# Antibody Fv variants against a Thermoprotei transcription elongation factor

A leucine on one of the target's helices stands out at this site, offering a hydrophobic side chain between acidic neighbours. The target is a transcription elongation factor from Thermoprotei, possibly a single domain of it, and the binder is an antibody Fv. All structures and binding outcomes here come from computation, not experiment.

Target sequence: MGKRRKKYKRVVKRIPKIPTVFQCPRCGAKTLSIKFEKLDTPGFKRAIISCGSCGLYAEYPQPVPEILQAVDVYAKFLDLYLEGSIKVETRKPGEGSGLGEGQQLPEGET

Starting design: VH: QVQLVQSGAEVKKPGSSVKVSCKASGGSFSSSGFSWVRQAPGQGLEYLGYILPSIGLTRYNQKFKGRVTITADKSTSTAYMELSSLRSEDTAVYYCARGDAYGDDPPGLAYWGQGTMVTVSS VL: DVVMTQSPLSLPVTLGQPASISCRSSQSLDDFSAISNLYWFQQRPGQSPRRLIYKASNRDSGVPDRFSGSGSGTDFTLKISRVEAEDVGVYYCMQIGEKPSTFGQGTKLEIK

Numbering is sequential along each chain. Binder residues are marked heavy or light, and all others belong to the target.

At the start, heavy Tyr50, Leu52 and Leu57 surround that leucine, Leu82, while heavy Ser31, Ser54 and Ile55 meet the target loop spanning Gln23 to Arg26. Heavy Arg59 and light Lys99 form salt bridges with Asp79. Each variant is ranked against the running best, initially this design.

1. Heavy A101S, heavy D105S and light S33I replace residues with no stable target contact. The variant is a far better predicted binder and becomes the running best. Light Ile33 rests against Pro61 and Gln62, heavy Ser105 grazes Gly84, and heavy Ser101 stays unengaged. Added packing and less negative charge near Glu83 may both help, but this trial cannot separate them.

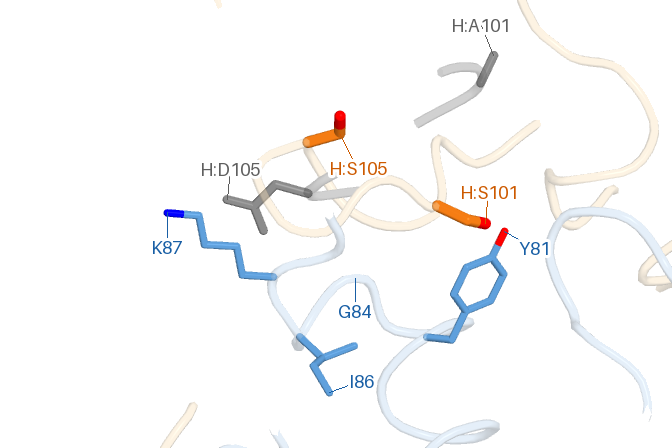
Heavy D105S and A101S, with old side chains in gray, new ones in orange, and target Tyr81, Gly84, Ile86 and Lys87 in blue. Here and below, any dashes link polar atoms that lie close in one sampled model; the discussion ignores those that don't recur across predictions.

2. Heavy P107L changes a proline that brushes Glu83 and Gly84, and light F32E a ring lying against Tyr60, Gln62 and Leu80. The pair is predicted to be advantageous and is carried forward. The pose shifts: heavy Leu107 meets Leu82, heavy Ser105 hydrogen-bonds to that residue's backbone, heavy Tyr102 reaches Arg26, and light Glu32 still touches Leu80. Fuller enclosure of Leu82 is a plausible reason, though neither change is tested alone.

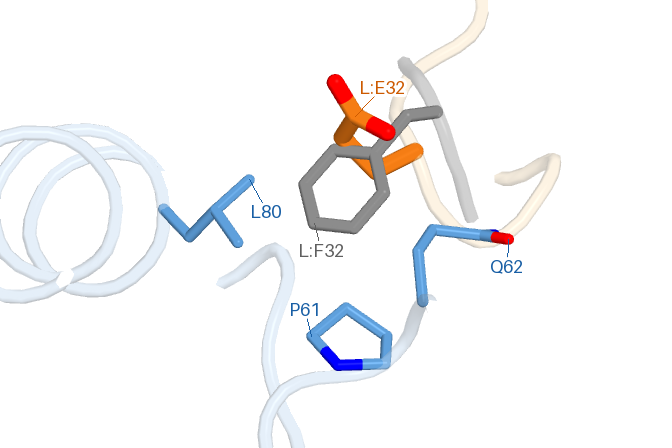
Light F32E beside target Pro61, Gln62 and Leu80, with the old binder laid onto the new pose.

3. Heavy S54M, heavy Y111N and light I33V come together. The serine hydrogen-bonds to Gln23 and the Pro25 backbone, the tyrosine has no lasting contact, and the isoleucine touches Pro61 and Ser85. This is a far poorer predicted binder and is dropped. Light Val33 keeps both partners, whereas heavy Met54 trades its hydrogen bonds for contact with Cys27 and Gly28, making it the likeliest cause.

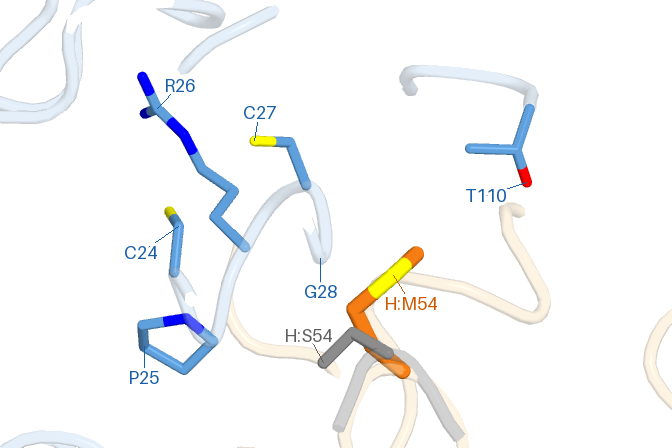
Heavy S54M beside the target stretch from Cys24 to Gly28.

4. Heavy S105D restores the starting aspartate where serine hydrogen-bonds to the Leu82 backbone. The change is predicted to be damaging, so serine stays. Aspartate loses the bond and only skims Leu82, Glu83 and Gly84. A neutral hydroxyl probably suits this acidic helix end better than a carboxylate, which suggests that heavy D105S contributes in trial 1.

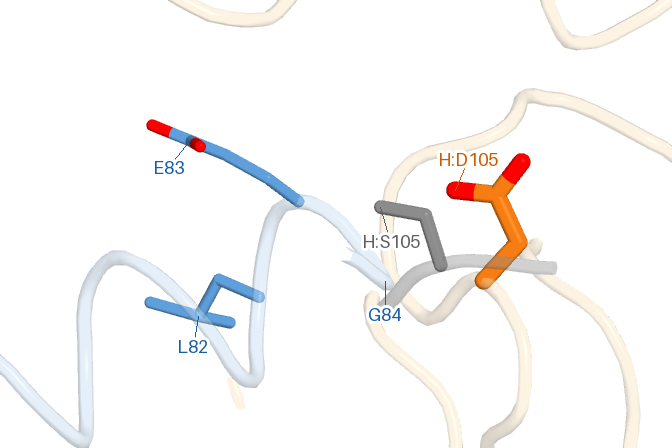
Heavy S105D with target Leu82, Glu83 and Gly84.

5. Heavy S54K alters only the serine bonded to Gln23 and the Pro25 backbone. It is predicted to be very damaging and is set aside. Like methionine, lysine lies against Cys27 and Gly28 without those bonds, suggesting that the loop needs a short hydrogen-bonding partner.

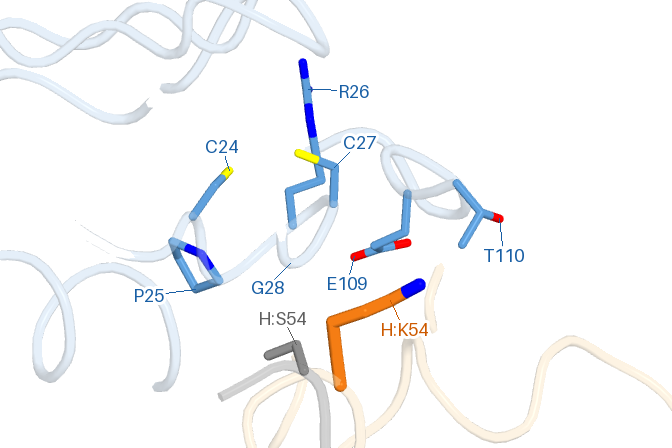
Heavy S54K with target Cys24 through Gly28.

6. Heavy Y50F removes the hydroxyl from a ring touching Leu82, and light D31E lengthens an aspartate hydrogen-bonded to Ser85. The pair is predicted to be tolerated, ranking about level, and the running best is unchanged. Heavy Phe50 still covers Leu82, so the hydroxyl seems dispensable. Light Glu31 loses Ser85, and the contacts do not explain why that costs so little.

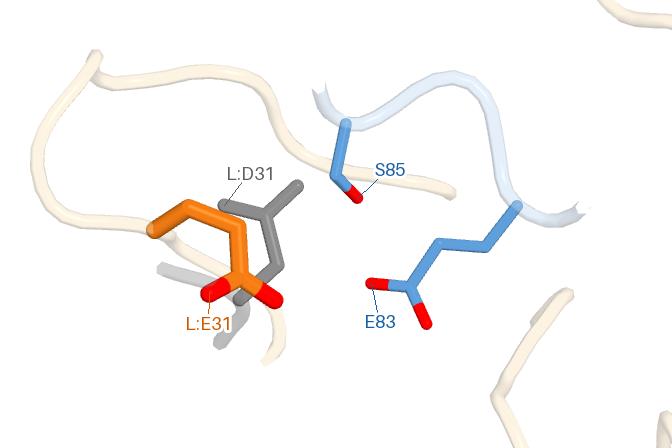
Light D31E with target Glu83 and Ser85.

7. Heavy S30N, S31I and Y50W replace, respectively, a serine grazing Arg26, a serine resting on it, and the tyrosine against Leu82. The result is a poorer predicted binder and is not kept. All three retain their partners, but heavy Leu52 loses Leu82 and heavy Tyr102 no longer lies against Arg26. The larger side chains may crowd their neighbours.

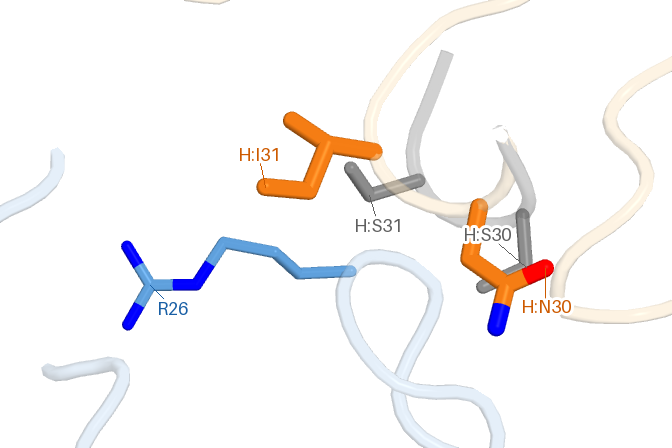
Heavy S31I and S30N beside target Arg26.

8. Heavy P106L changes a proline set against Tyr81 and Leu82, and heavy L107G a leucine against Leu82. Together they are predicted to be very damaging and are discarded. Heavy Leu106 touches only Tyr81, heavy Gly107 disengages, and heavy Ser105 loses its hydrogen bond. A looser hold on Leu82 probably accounts for the drop.

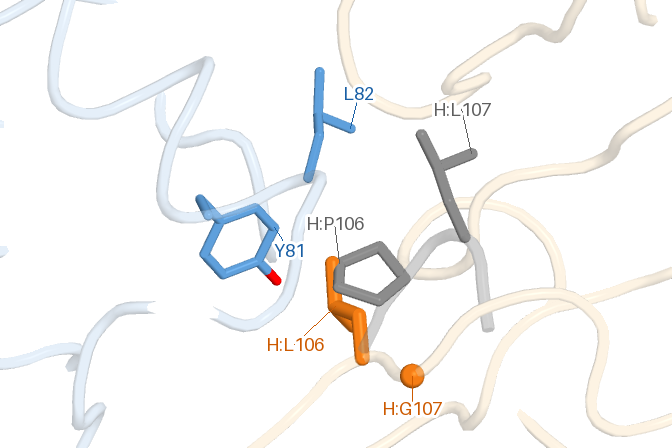
Heavy P106L and L107G with target Tyr81 and Leu82.

9. Heavy Y102N replaces a tyrosine that lies along Arg26 and hydrogen-bonds to it, while light K55T replaces a lysine bonded to the Glu83 and Gly84 backbone. The variant is a far poorer predicted binder, and the running best stands. Neither new residue holds a contact, presumably because both are too short, though their shares of the loss are unknown.

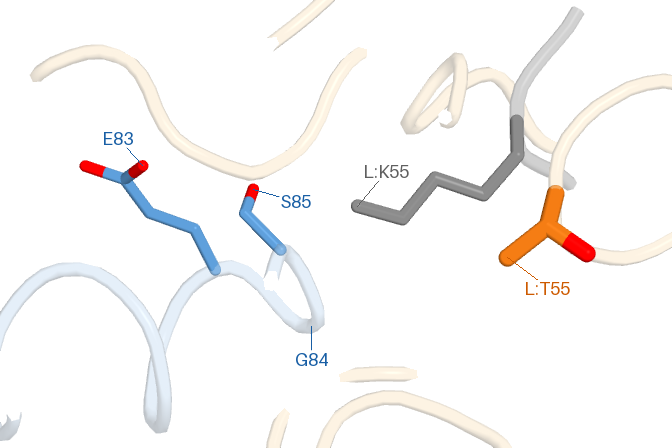
Light K55T with target Glu83, Gly84 and Ser85.

10. Heavy I55R puts arginine where isoleucine nestles among Gln23, Pro25 and Leu78. The change is predicted to be very damaging and is rejected. The modelled pose is too uncertain to assign new contacts, but a long, charged side chain plausibly fits this largely nonpolar patch badly.

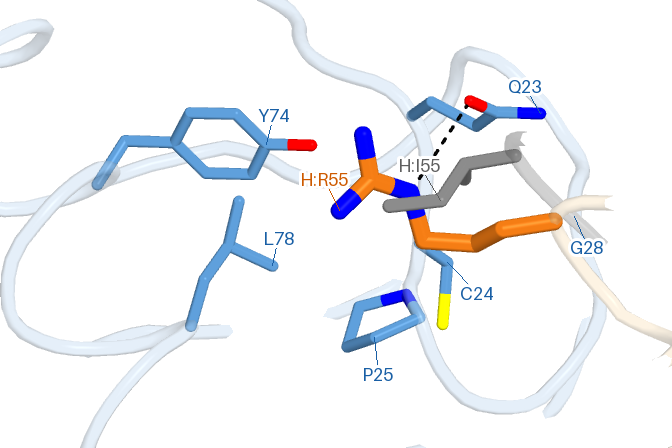
Heavy I55R with target Gln23, Pro25, Tyr74 and Leu78.

11. Light K55R exchanges the lysine bonded to the Glu83 and Gly84 backbone for another cation. This gives a poorer predicted binder, so lysine stays. Arginine keeps only the Gly84 bond. Charge alone appears insufficient, and lysine's compact tip may fit the carbonyls at the helix end better.

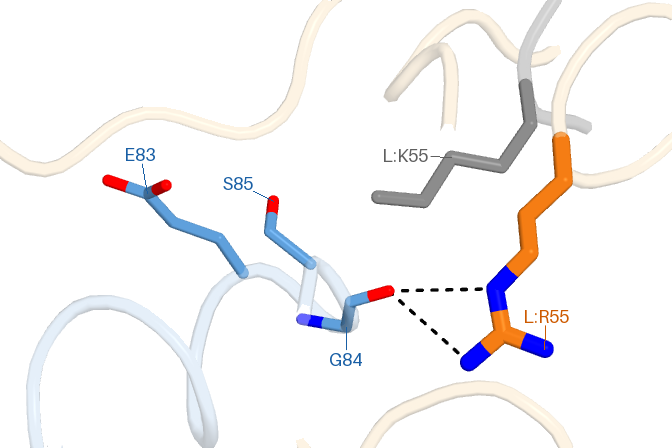
Light K55R beside target Glu83, Gly84 and Ser85.

12. Heavy P106W places a large aromatic where proline meets Tyr81 and Leu82. It is predicted to be very damaging and is not adopted. Tryptophan keeps both partners and adds hydrogen bonds, yet heavy Ile55 loses its packing with Pro25, as does heavy Tyr102 with Arg26. The local gains may come at the expense of the fit against the target loop.

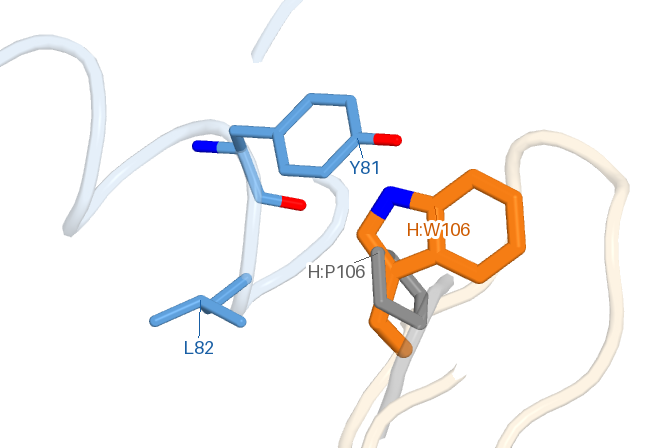
Heavy P106W with target Tyr81 and Leu82.

13. Heavy G33V adds a side chain at a position with no persistent target contact. The variant is a better predicted binder and becomes the running best. Valine only brushes Leu82, while heavy Leu52 loses its contact there, so the contacts do not explain the gain. Valine might fill a gap or stiffen its loop.

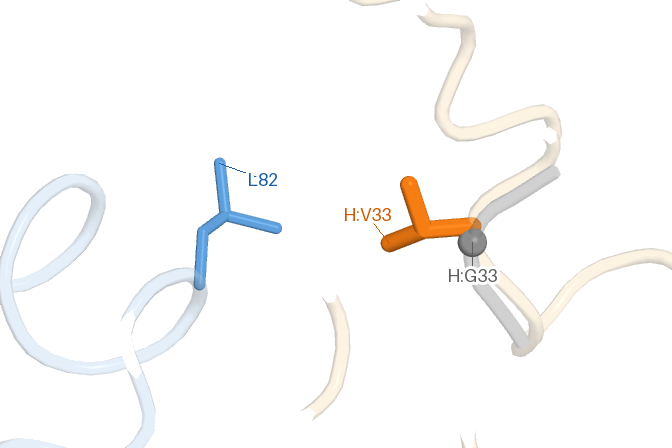
Heavy G33V beside target Leu82.

14. Heavy L52D changes a leucine resting on Pro25, and light Y39R a tyrosine just reaching Glu83. The pair is predicted to be very damaging and is dropped. Heavy Asp52 merely skims Pro25 and Leu82, and light Arg39 forms no salt bridge with Glu83. Placing a charge beside nonpolar surface is one likely cost.

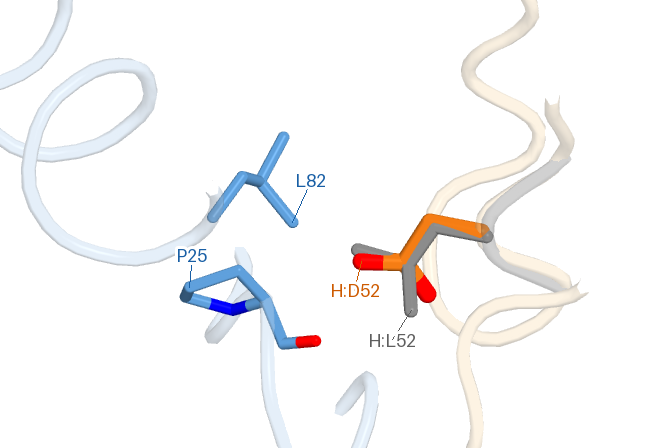
Heavy L52D with target Pro25 and Leu82, the old binder laid onto the new pose.

15. Heavy P106F and L107V replace the proline against Tyr81 and Leu82 and the leucine that holds Leu82 through packing and a backbone hydrogen bond. The result is a far poorer predicted binder and is not kept. Heavy Phe106 touches only Leu82, and heavy Val107 loses contact. As in trial 8, reshaping this loop seems to unseat it from the target helix.

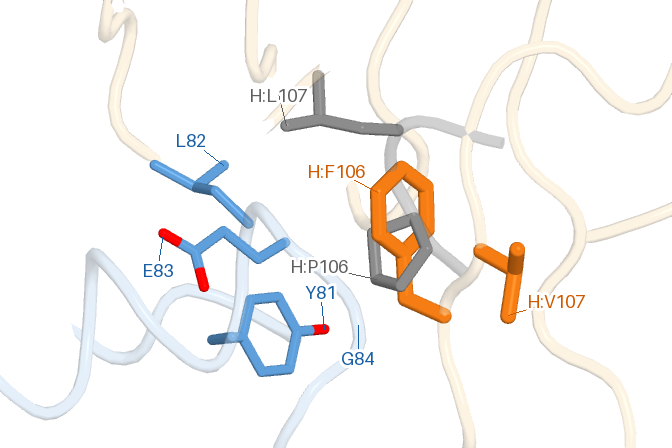
Heavy P106F and L107V with target Tyr81 through Gly84.

16. Heavy L107D changes the same leucine on Leu82, and light G97Y a glycine grazing Glu83. These changes are predicted to be very damaging, leaving the running best in place. Heavy Asp107 retains both interactions and light Tyr97 meets Glu83, but light Glu32 and Lys55 lose some packing. A carboxylate against Leu82, crowding by tyrosine, or both could be responsible.

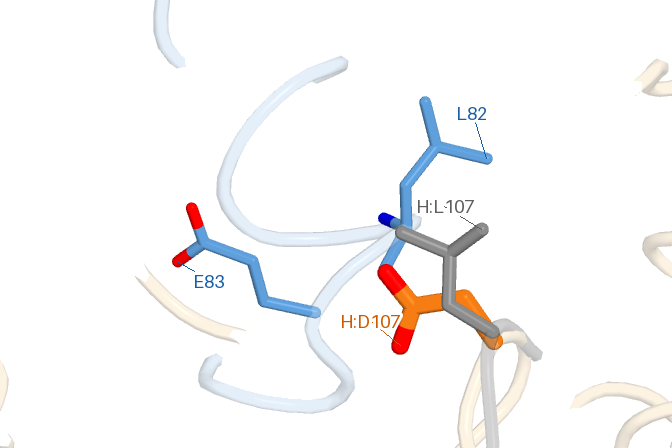
Heavy L107D with target Leu82 and Glu83.

The overall best is the trial 13 variant, a far better predicted binder than the start, with a confidently modelled interface. It carries heavy G33V, A101S, D105S and P107L, plus light F32E and S33I.

Final design: VH: QVQLVQSGAEVKKPGSSVKVSCKASGGSFSSSVFSWVRQAPGQGLEYLGYILPSIGLTRYNQKFKGRVTITADKSTSTAYMELSSLRSEDTAVYYCARGDSYGDSPLGLAYWGQGTMVTVSS VL: DVVMTQSPLSLPVTLGQPASISCRSSQSLDDEIAISNLYWFQQRPGQSPRRLIYKASNRDSGVPDRFSGSGSGTDFTLKISRVEAEDVGVYYCMQIGEKPSTFGQGTKLEIK

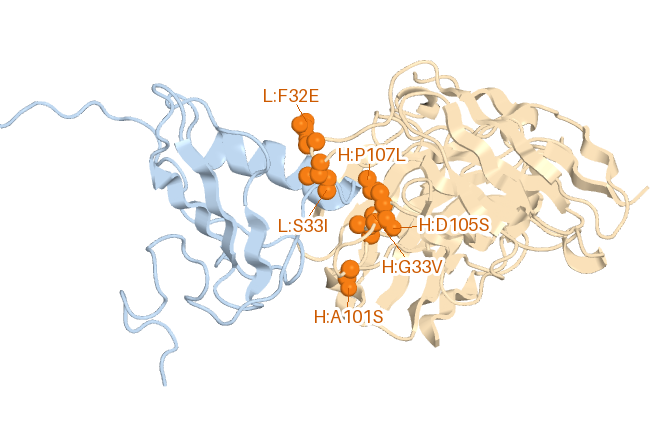
The whole final complex, with the target pale blue, the binder pale orange, and side chains that differ from the start as orange spheres.

The predictions favor snug hydrophobic cover for Tyr81 and Leu82, provided by heavy Pro106, Leu107 and Val33, with tyrosine or phenylalanine at heavy 50. At the helix end, they favor hydrogen-bond donors, namely heavy Ser105 and light Lys55. Along the Gln23 to Arg26 loop, they favor a small hydroxyl at heavy 54 and a nonpolar side chain at heavy 55. Heavy Leu52, Tyr102 and Leu107 and light Glu32 and Ile33 all carry contacts, though their support comes only from combined changes.

The predictions disfavor long side chains at heavy 54, bulk at heavy 106, arginine at position 55 of either chain, and aspartate at heavy 105 and probably at heavy 52 and 107. They favor keeping the target's helix and loop engaged together over adding contacts to only one.